Editing a Minibinder for a Lipocalin-Like Protein

The target is a lipocalin-like domain-containing protein from Chitinophagaceae.

Target sequence: MKKSFIAAFIFCSLLSSASCGHPAEVNITGNWRLDSIYDYYNGFSFTNKNPSPQEVYEYRDNNTVLRKGMGEQLEYRYHRNDSILSLSDQTGRPADEFVILHVDDNLMALKKNKSPLFGGKNQRRYEVRYFSRVQ

Starting minibinder: QEEERRKEILDFFIKMTKFYREQLEKYEERRRKGKLSEEAEKKFKRFRKAFKEFLKEFMEYLKRQAQ

Structure prediction before any mutation:
């Protein structure tokens, strides 16, 4: 419980600082553990702590990223253009597109805009995934 | 794909409902202990309203699926 409040507070502070930085300057290669997902829906928001236990993304120098978790490995290709991080599957089909909100040596925050759930015109929906660098 | 979207809607409904119940329990506990500030009351009221609006949209979605 105390660790969750501290982590949330640190995330909020880092996001504020990141609006002034240049995320493209930090190398994202290495291993990143998914710590939490922030979900936003029309002013309603919540954070899921430990959404996929031990899910780790390994970004490699050859533009591949491995999603590891639940006893499986899935390979994607990634491309970074400024603050946009795009993932595609092995056939070249788009898999995910993120906006890098913040990245430093220890923390990465990726935002994904999501389609409306019910087709409403006033529905704004997105998620932010928070990662910690690990060995 | 309509099947993939249906799964996404159901998954989100489950997450929203679970989260709402957890927040309601915390709110009621704080209210019983007299530790609920005026600001926290306003935040929870907005939160409850947003959840009710989501439920209305979800019920309308279910009605359309039954047609």

All structures and binding effects described here come from computer prediction, and none was measured.

What happens if the first trial changes F to Y at position 51, in the binder's second helix? The starting design has no reliable placement on the target, so F51 has no known partner. Predicted binding is essentially unchanged. The added hydroxyl leaves the placement just as uncertain, and the starting design remains the reference, the best so far, on which each trial builds.

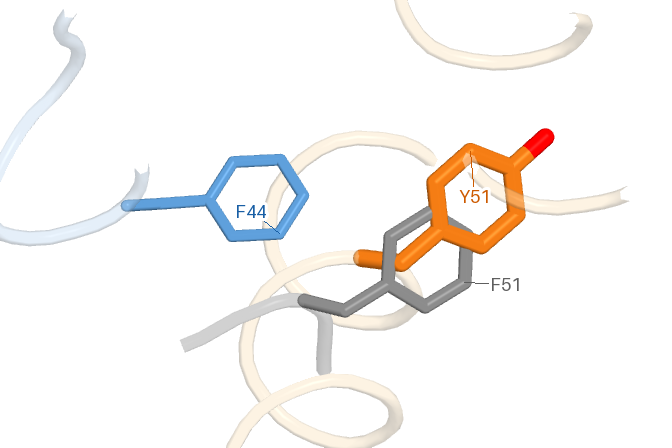
F to Y at position 51 near target F44, with the old side chain gray, the new one orange and target residues blue, as in all the close-ups. Here and below, any dashes link polar atoms that lie close in one sampled model; the text follows the consensus of the predictions, so the two can differ.

What about F to D at position 47, another second-helix residue with no established contacts? This edit is expected to enhance affinity, and it becomes part of the reference. The binder now takes a definite position, with D47 against F44 on a target strand. Aspartate is an unusual partner for an aromatic ring, so the benefit may lie in removing bulk that obstructed docking.

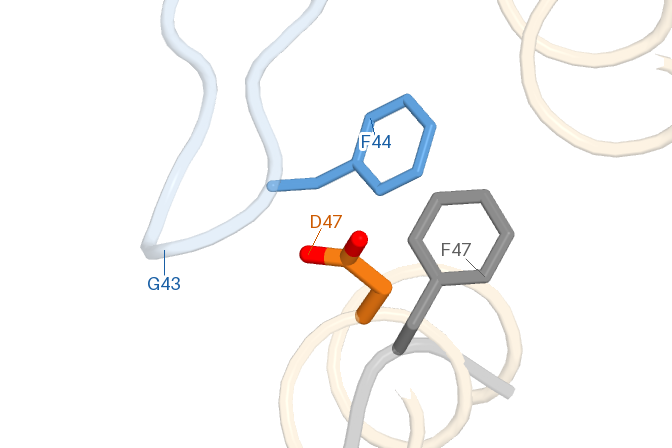
F to D at position 47, with target G43 and F44.

In the first helix, binder K15 forms a salt bridge with target D39 and rests on target F46. How does K to Q at position 15 fare? Predicted binding stays about level, and the lysine is retained. Glutamine still reaches F46 but gives up the salt bridge, which suggests that this charge pair contributes little.

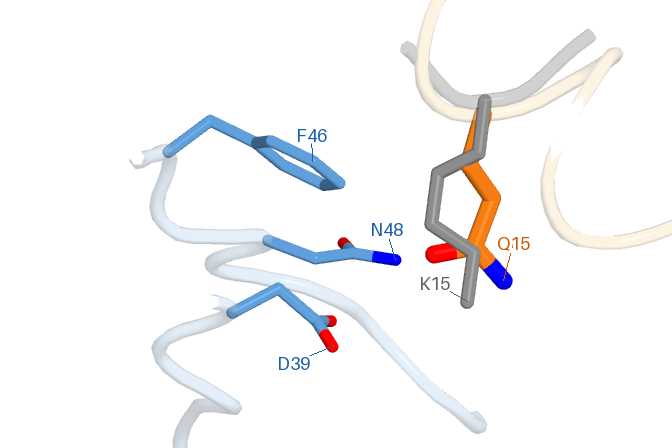
K to Q at position 15, with target D39, F46 and N48.

Binder M16, a neighbor on that helix, lies among the target's aromatic Y41, F44 and F46. Does M to L at position 16 change anything? Predicted binding is weaker, so methionine stays. Leucine misses Y41, binder Y20 loses target F44, and binder F19 shifts from target N48 to F44. A longer, unbranched side chain probably fits between these rings more easily.

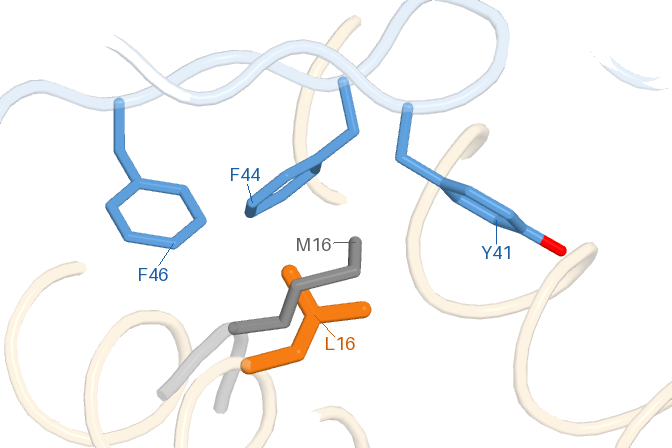
M to L at position 16, with target Y41, F44 and F46.

On the second helix, binder F54 touches target Y41 and the loop residue F118. What follows from F to W at position 54? The edit is expected to reduce affinity sharply and is dropped. The binder no longer has a dependable position, perhaps because the larger indole ring crowds a space that phenylalanine already fills.

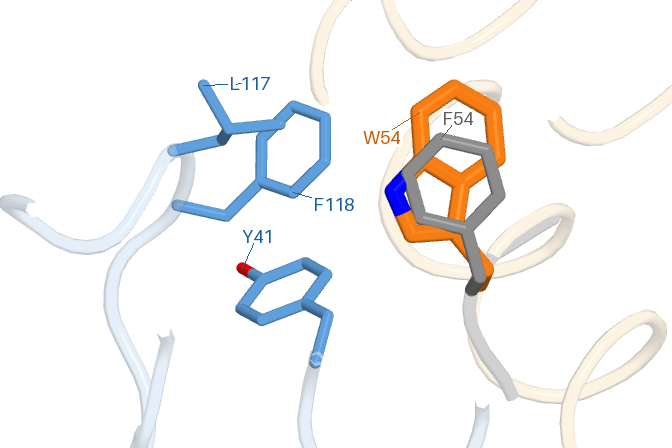
F to W at position 54, with target Y41, L117 and F118.

The next trial combines D to I at position 47, A to H at position 50, F to W at position 58 and Y to V at position 61. The first two original residues contact target F44, and the others target F118. How does the combination do? Predicted binding is far weaker, and the reference stands. The docking becomes uncertain. Added bulk at 50 or 58 could be responsible, but simultaneous edits cannot be judged separately.

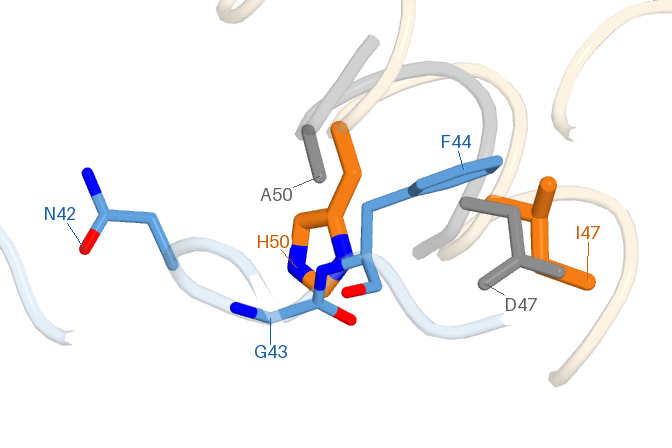
A to H at position 50 and D to I at position 47, overlaid on the reference pose, with target N42, G43 and F44.

Binder E57 hydrogen-bonds to target Y41 and leans on target F118. What would E to P at position 57 do? It is expected to reduce affinity and is not adopted. No clear binding arrangement emerges. Proline lacks the backbone amide hydrogen that a helix relies on, so it may distort the second helix.

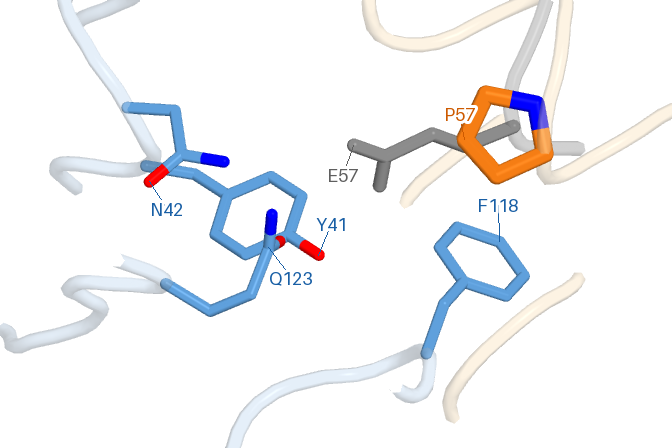
E to P at position 57, with target Y41, N42, F118 and Q123.

Now take I to W at position 9, D to F at position 47, E to D at position 57 and F to E at position 58. First-helix I9 touches target L117 and F118, D47 touches target F44, E57 meets target Y41 and F118, and F58 also meets F118. What is the net effect? Predicted binding is much weaker, and the set is discarded. The placement is again unreliable. Restoring F47 reverses an earlier gain, and a charge at 58 may suit its nonpolar partner poorly, but no edit is isolated.

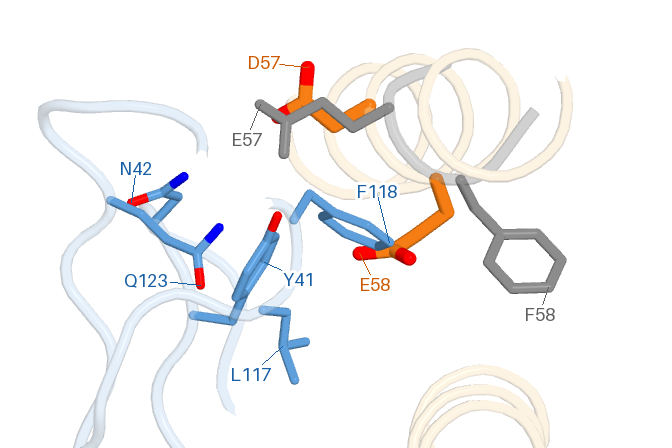
E to D at position 57 and F to E at position 58, overlaid on the reference pose, with target Y41, N42, L117, F118 and Q123.

What of a single edit, I to M at position 9, where isoleucine meets the target loop at L117 and F118? Weaker binding is predicted, so I9 remains. With methionine, the binder cannot be placed with confidence. Both side chains are hydrophobic, so isoleucine's compact, branched shape is probably what suits this loop.

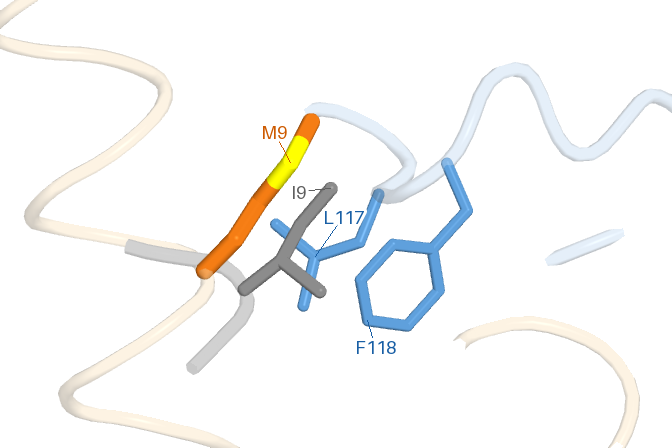
I to M at position 9, with target L117 and F118.

Return to binder E57, with its hydrogen bond to target Y41 and its contact with target F118. What does E to D at position 57 do alone? It is expected to enhance affinity, and the reference takes it up. Aspartate gives up the Y41 bond, keeps F118 and forms a salt bridge with target K121, while binder Q23 gains contact with target F44. The shorter side chain may position its charge better. An edit from an unfavorable combination can thus be useful by itself.

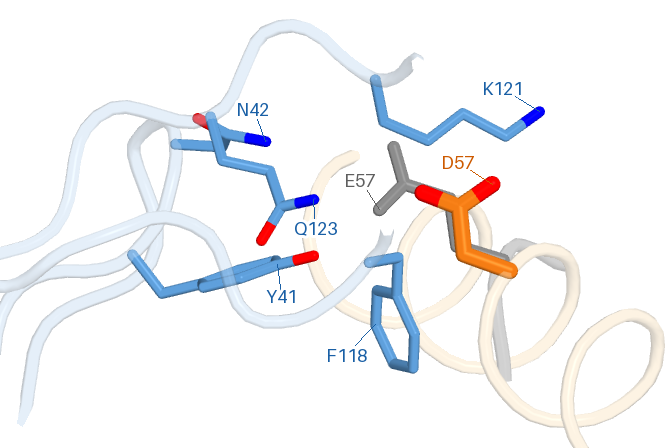
E to D at position 57, with target Y41, N42, F118, K121 and Q123.

First-helix F12 sits against target Y41 and L117. Which way does F to Q at position 12 move the design? Predicted binding is stronger, giving a new reference. Glutamine leaves Y41, keeps L117 and hydrogen-bonds to R125 on a target strand, and binder A50 now touches target G43. The site seems to suit a side chain with a nonpolar stem for the leucine and a polar tip for the arginine.

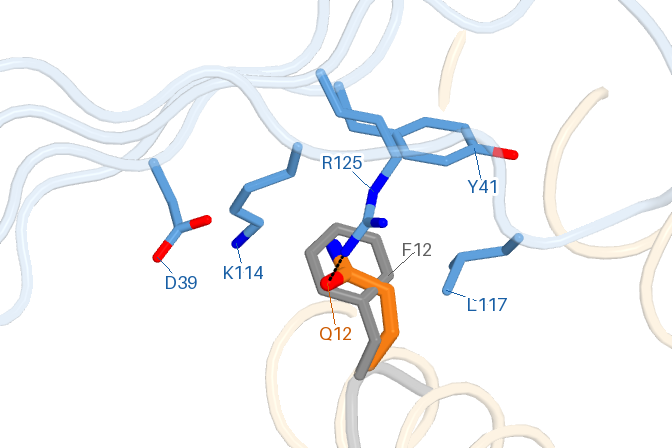
F to Q at position 12, with target D39, Y41, K114, L117 and R125.

Consider R to K at position 5, Q to K at position 23, L to K at position 24 and A to V at position 50. In the first helix, R5 hydrogen-bonds to the backbone of target L117, Q23 touches target F44 and bonds to the backbone of target S45, and L24 has no consistent partner. A50 meets target G43 and F44. What do these edits do together?

They are expected to enhance affinity, and all are carried forward. K5 bonds to the backbone of target P116, K23 preserves the glutamine's contacts, and K24 still has no regular partner. V50 reaches target Y41, N42 and F44, while binder F19 gains target T47 and binder F51 gains target F44. Fuller packing by valine is a plausible contributor, though the credit belongs to the group.

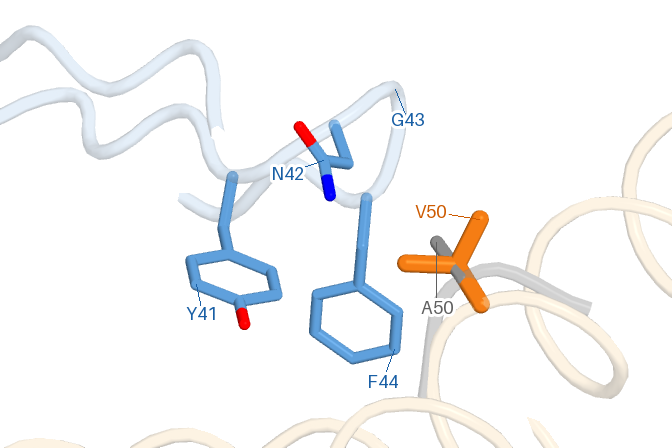
A to V at position 50, with target Y41, N42, G43 and F44.

Next come K to S at position 15, M to K at position 16, K to I at position 23 and Y to L at position 61. The original residues touch, respectively, target F46, the Y41 and F44 pair, F44 and the S45 backbone, and F118. Where does this leave the design? Predicted binding is far weaker, and none of the edits is kept. The binder loses its defined position. A charge among the aromatic rings at 16 is one suspect, and isoleucine at 23 cannot offer a side-chain hydrogen bond, but the cause is unresolved.

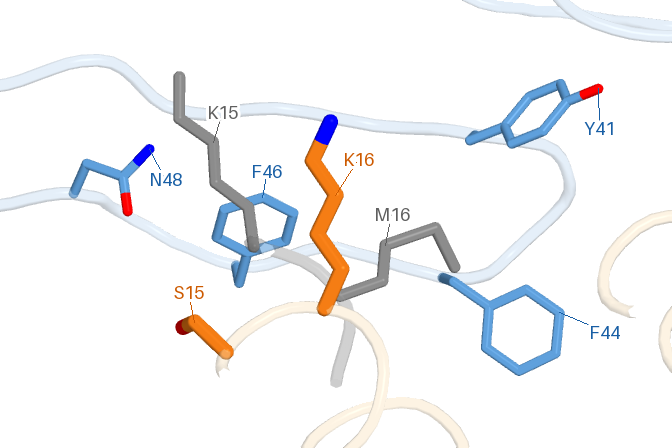
M to K at position 16 and K to S at position 15, with target Y41, F44, F46 and N48.

Suppose the first helix takes K to H at position 5, Q to E at position 12, K to Q at position 15 and F to H at position 19. Beforehand, K5 bonds to the target's P116 backbone, Q12 meets target L117 and R125, K15 touches target F46, and F19 lies along target F46, T47 and N48. What results? Predicted affinity hardly moves, and the reference holds. H5 touches target L117 and bonds to its backbone, E12 forms a salt bridge with R125, and Q15 and H19 hydrogen-bond to N48. However, H19 trades T47 for target F44, and binder F51 loses F44. Gains and losses may cancel.

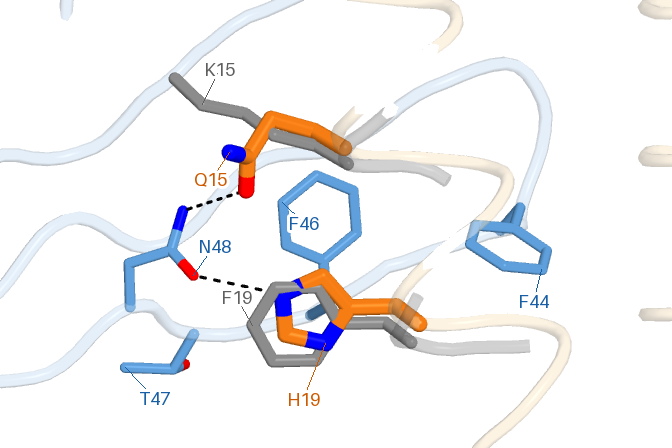
F to H at position 19 and K to Q at position 15, with target F44, F46, T47 and N48.

Binder D57 touches target F118 and pairs with target K121. How about D to W at position 57? No real change in affinity is expected, and aspartate stays. Tryptophan lies against target F118, K121 and Q123, so its broad surface may compensate for the missing salt bridge.

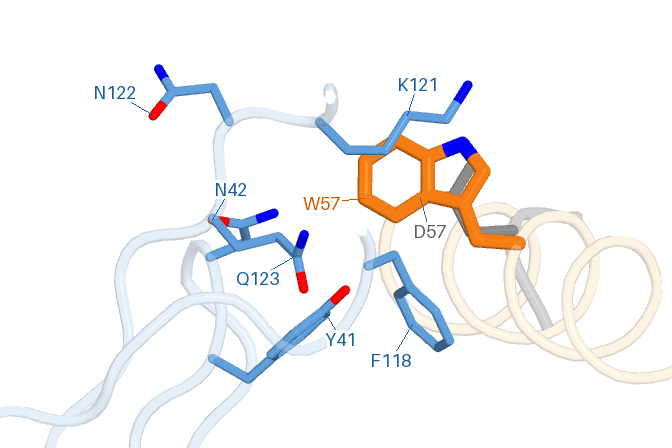
D to W at position 57, with target Y41, N42, F118, K121, N122 and Q123.

Near the end of the second helix, binder Y61 rests on target F118. What comes of Y to A at position 61? Predicted binding is about the same, leaving the reference as it is. Alanine still touches F118, and binder K5 gains a hydrogen bond to target S115. The tyrosine ring appears dispensable.

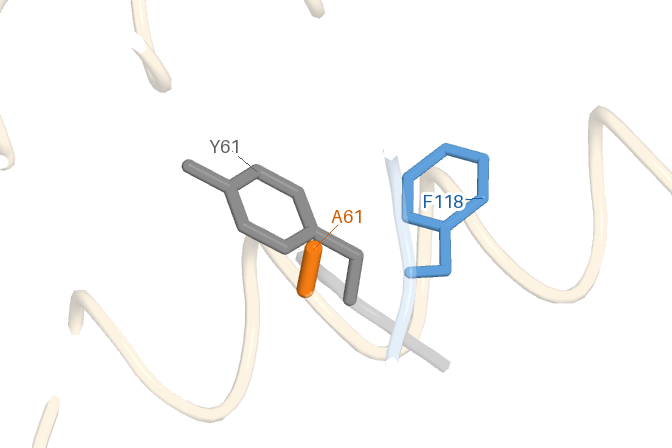
Y to A at position 61, with target F118.

The best design overall is that reference, which differs from the start by K5, Q12, K23, K24, D47, V50 and D57. It has a confidently modelled interface and far stronger predicted binding.

Final minibinder: QEEEKRKEILDQFIKMTKFYREKKEKYEERRRKGKLSEEAEKKFKRDRKVFKEFLKDFMEYLKRQAQ

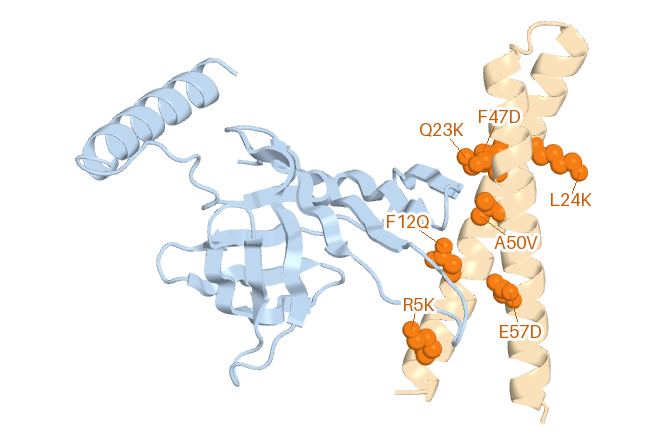
The whole final complex, with the target pale blue, the binder pale orange and side chains that differ from the start as orange spheres.

So what does this target want from a binder? The predictions favor closely fitted nonpolar side chains against the strand residues Y41, F44 and F46 and the loop residues L117 and F118. On the binder, that means branched I9, flexible M16 and aromatic F54, supported by F19, Y20, V50 and F51. Position 47 does better with a small acid than with phenylalanine.

Around this core, the predictions favor polar partners: binder Q12 and E8 for target R125, D57 and E60 for target K121, and K5 and K23 for the target backbone. There is latitude at binder positions 15, 57 and 61, which tolerate glutamine, tryptophan and alanine respectively. The edits to avoid are proline at 57 within the helix, tryptophan at 54, and even the seemingly mild swaps to methionine at 9 or leucine at 16.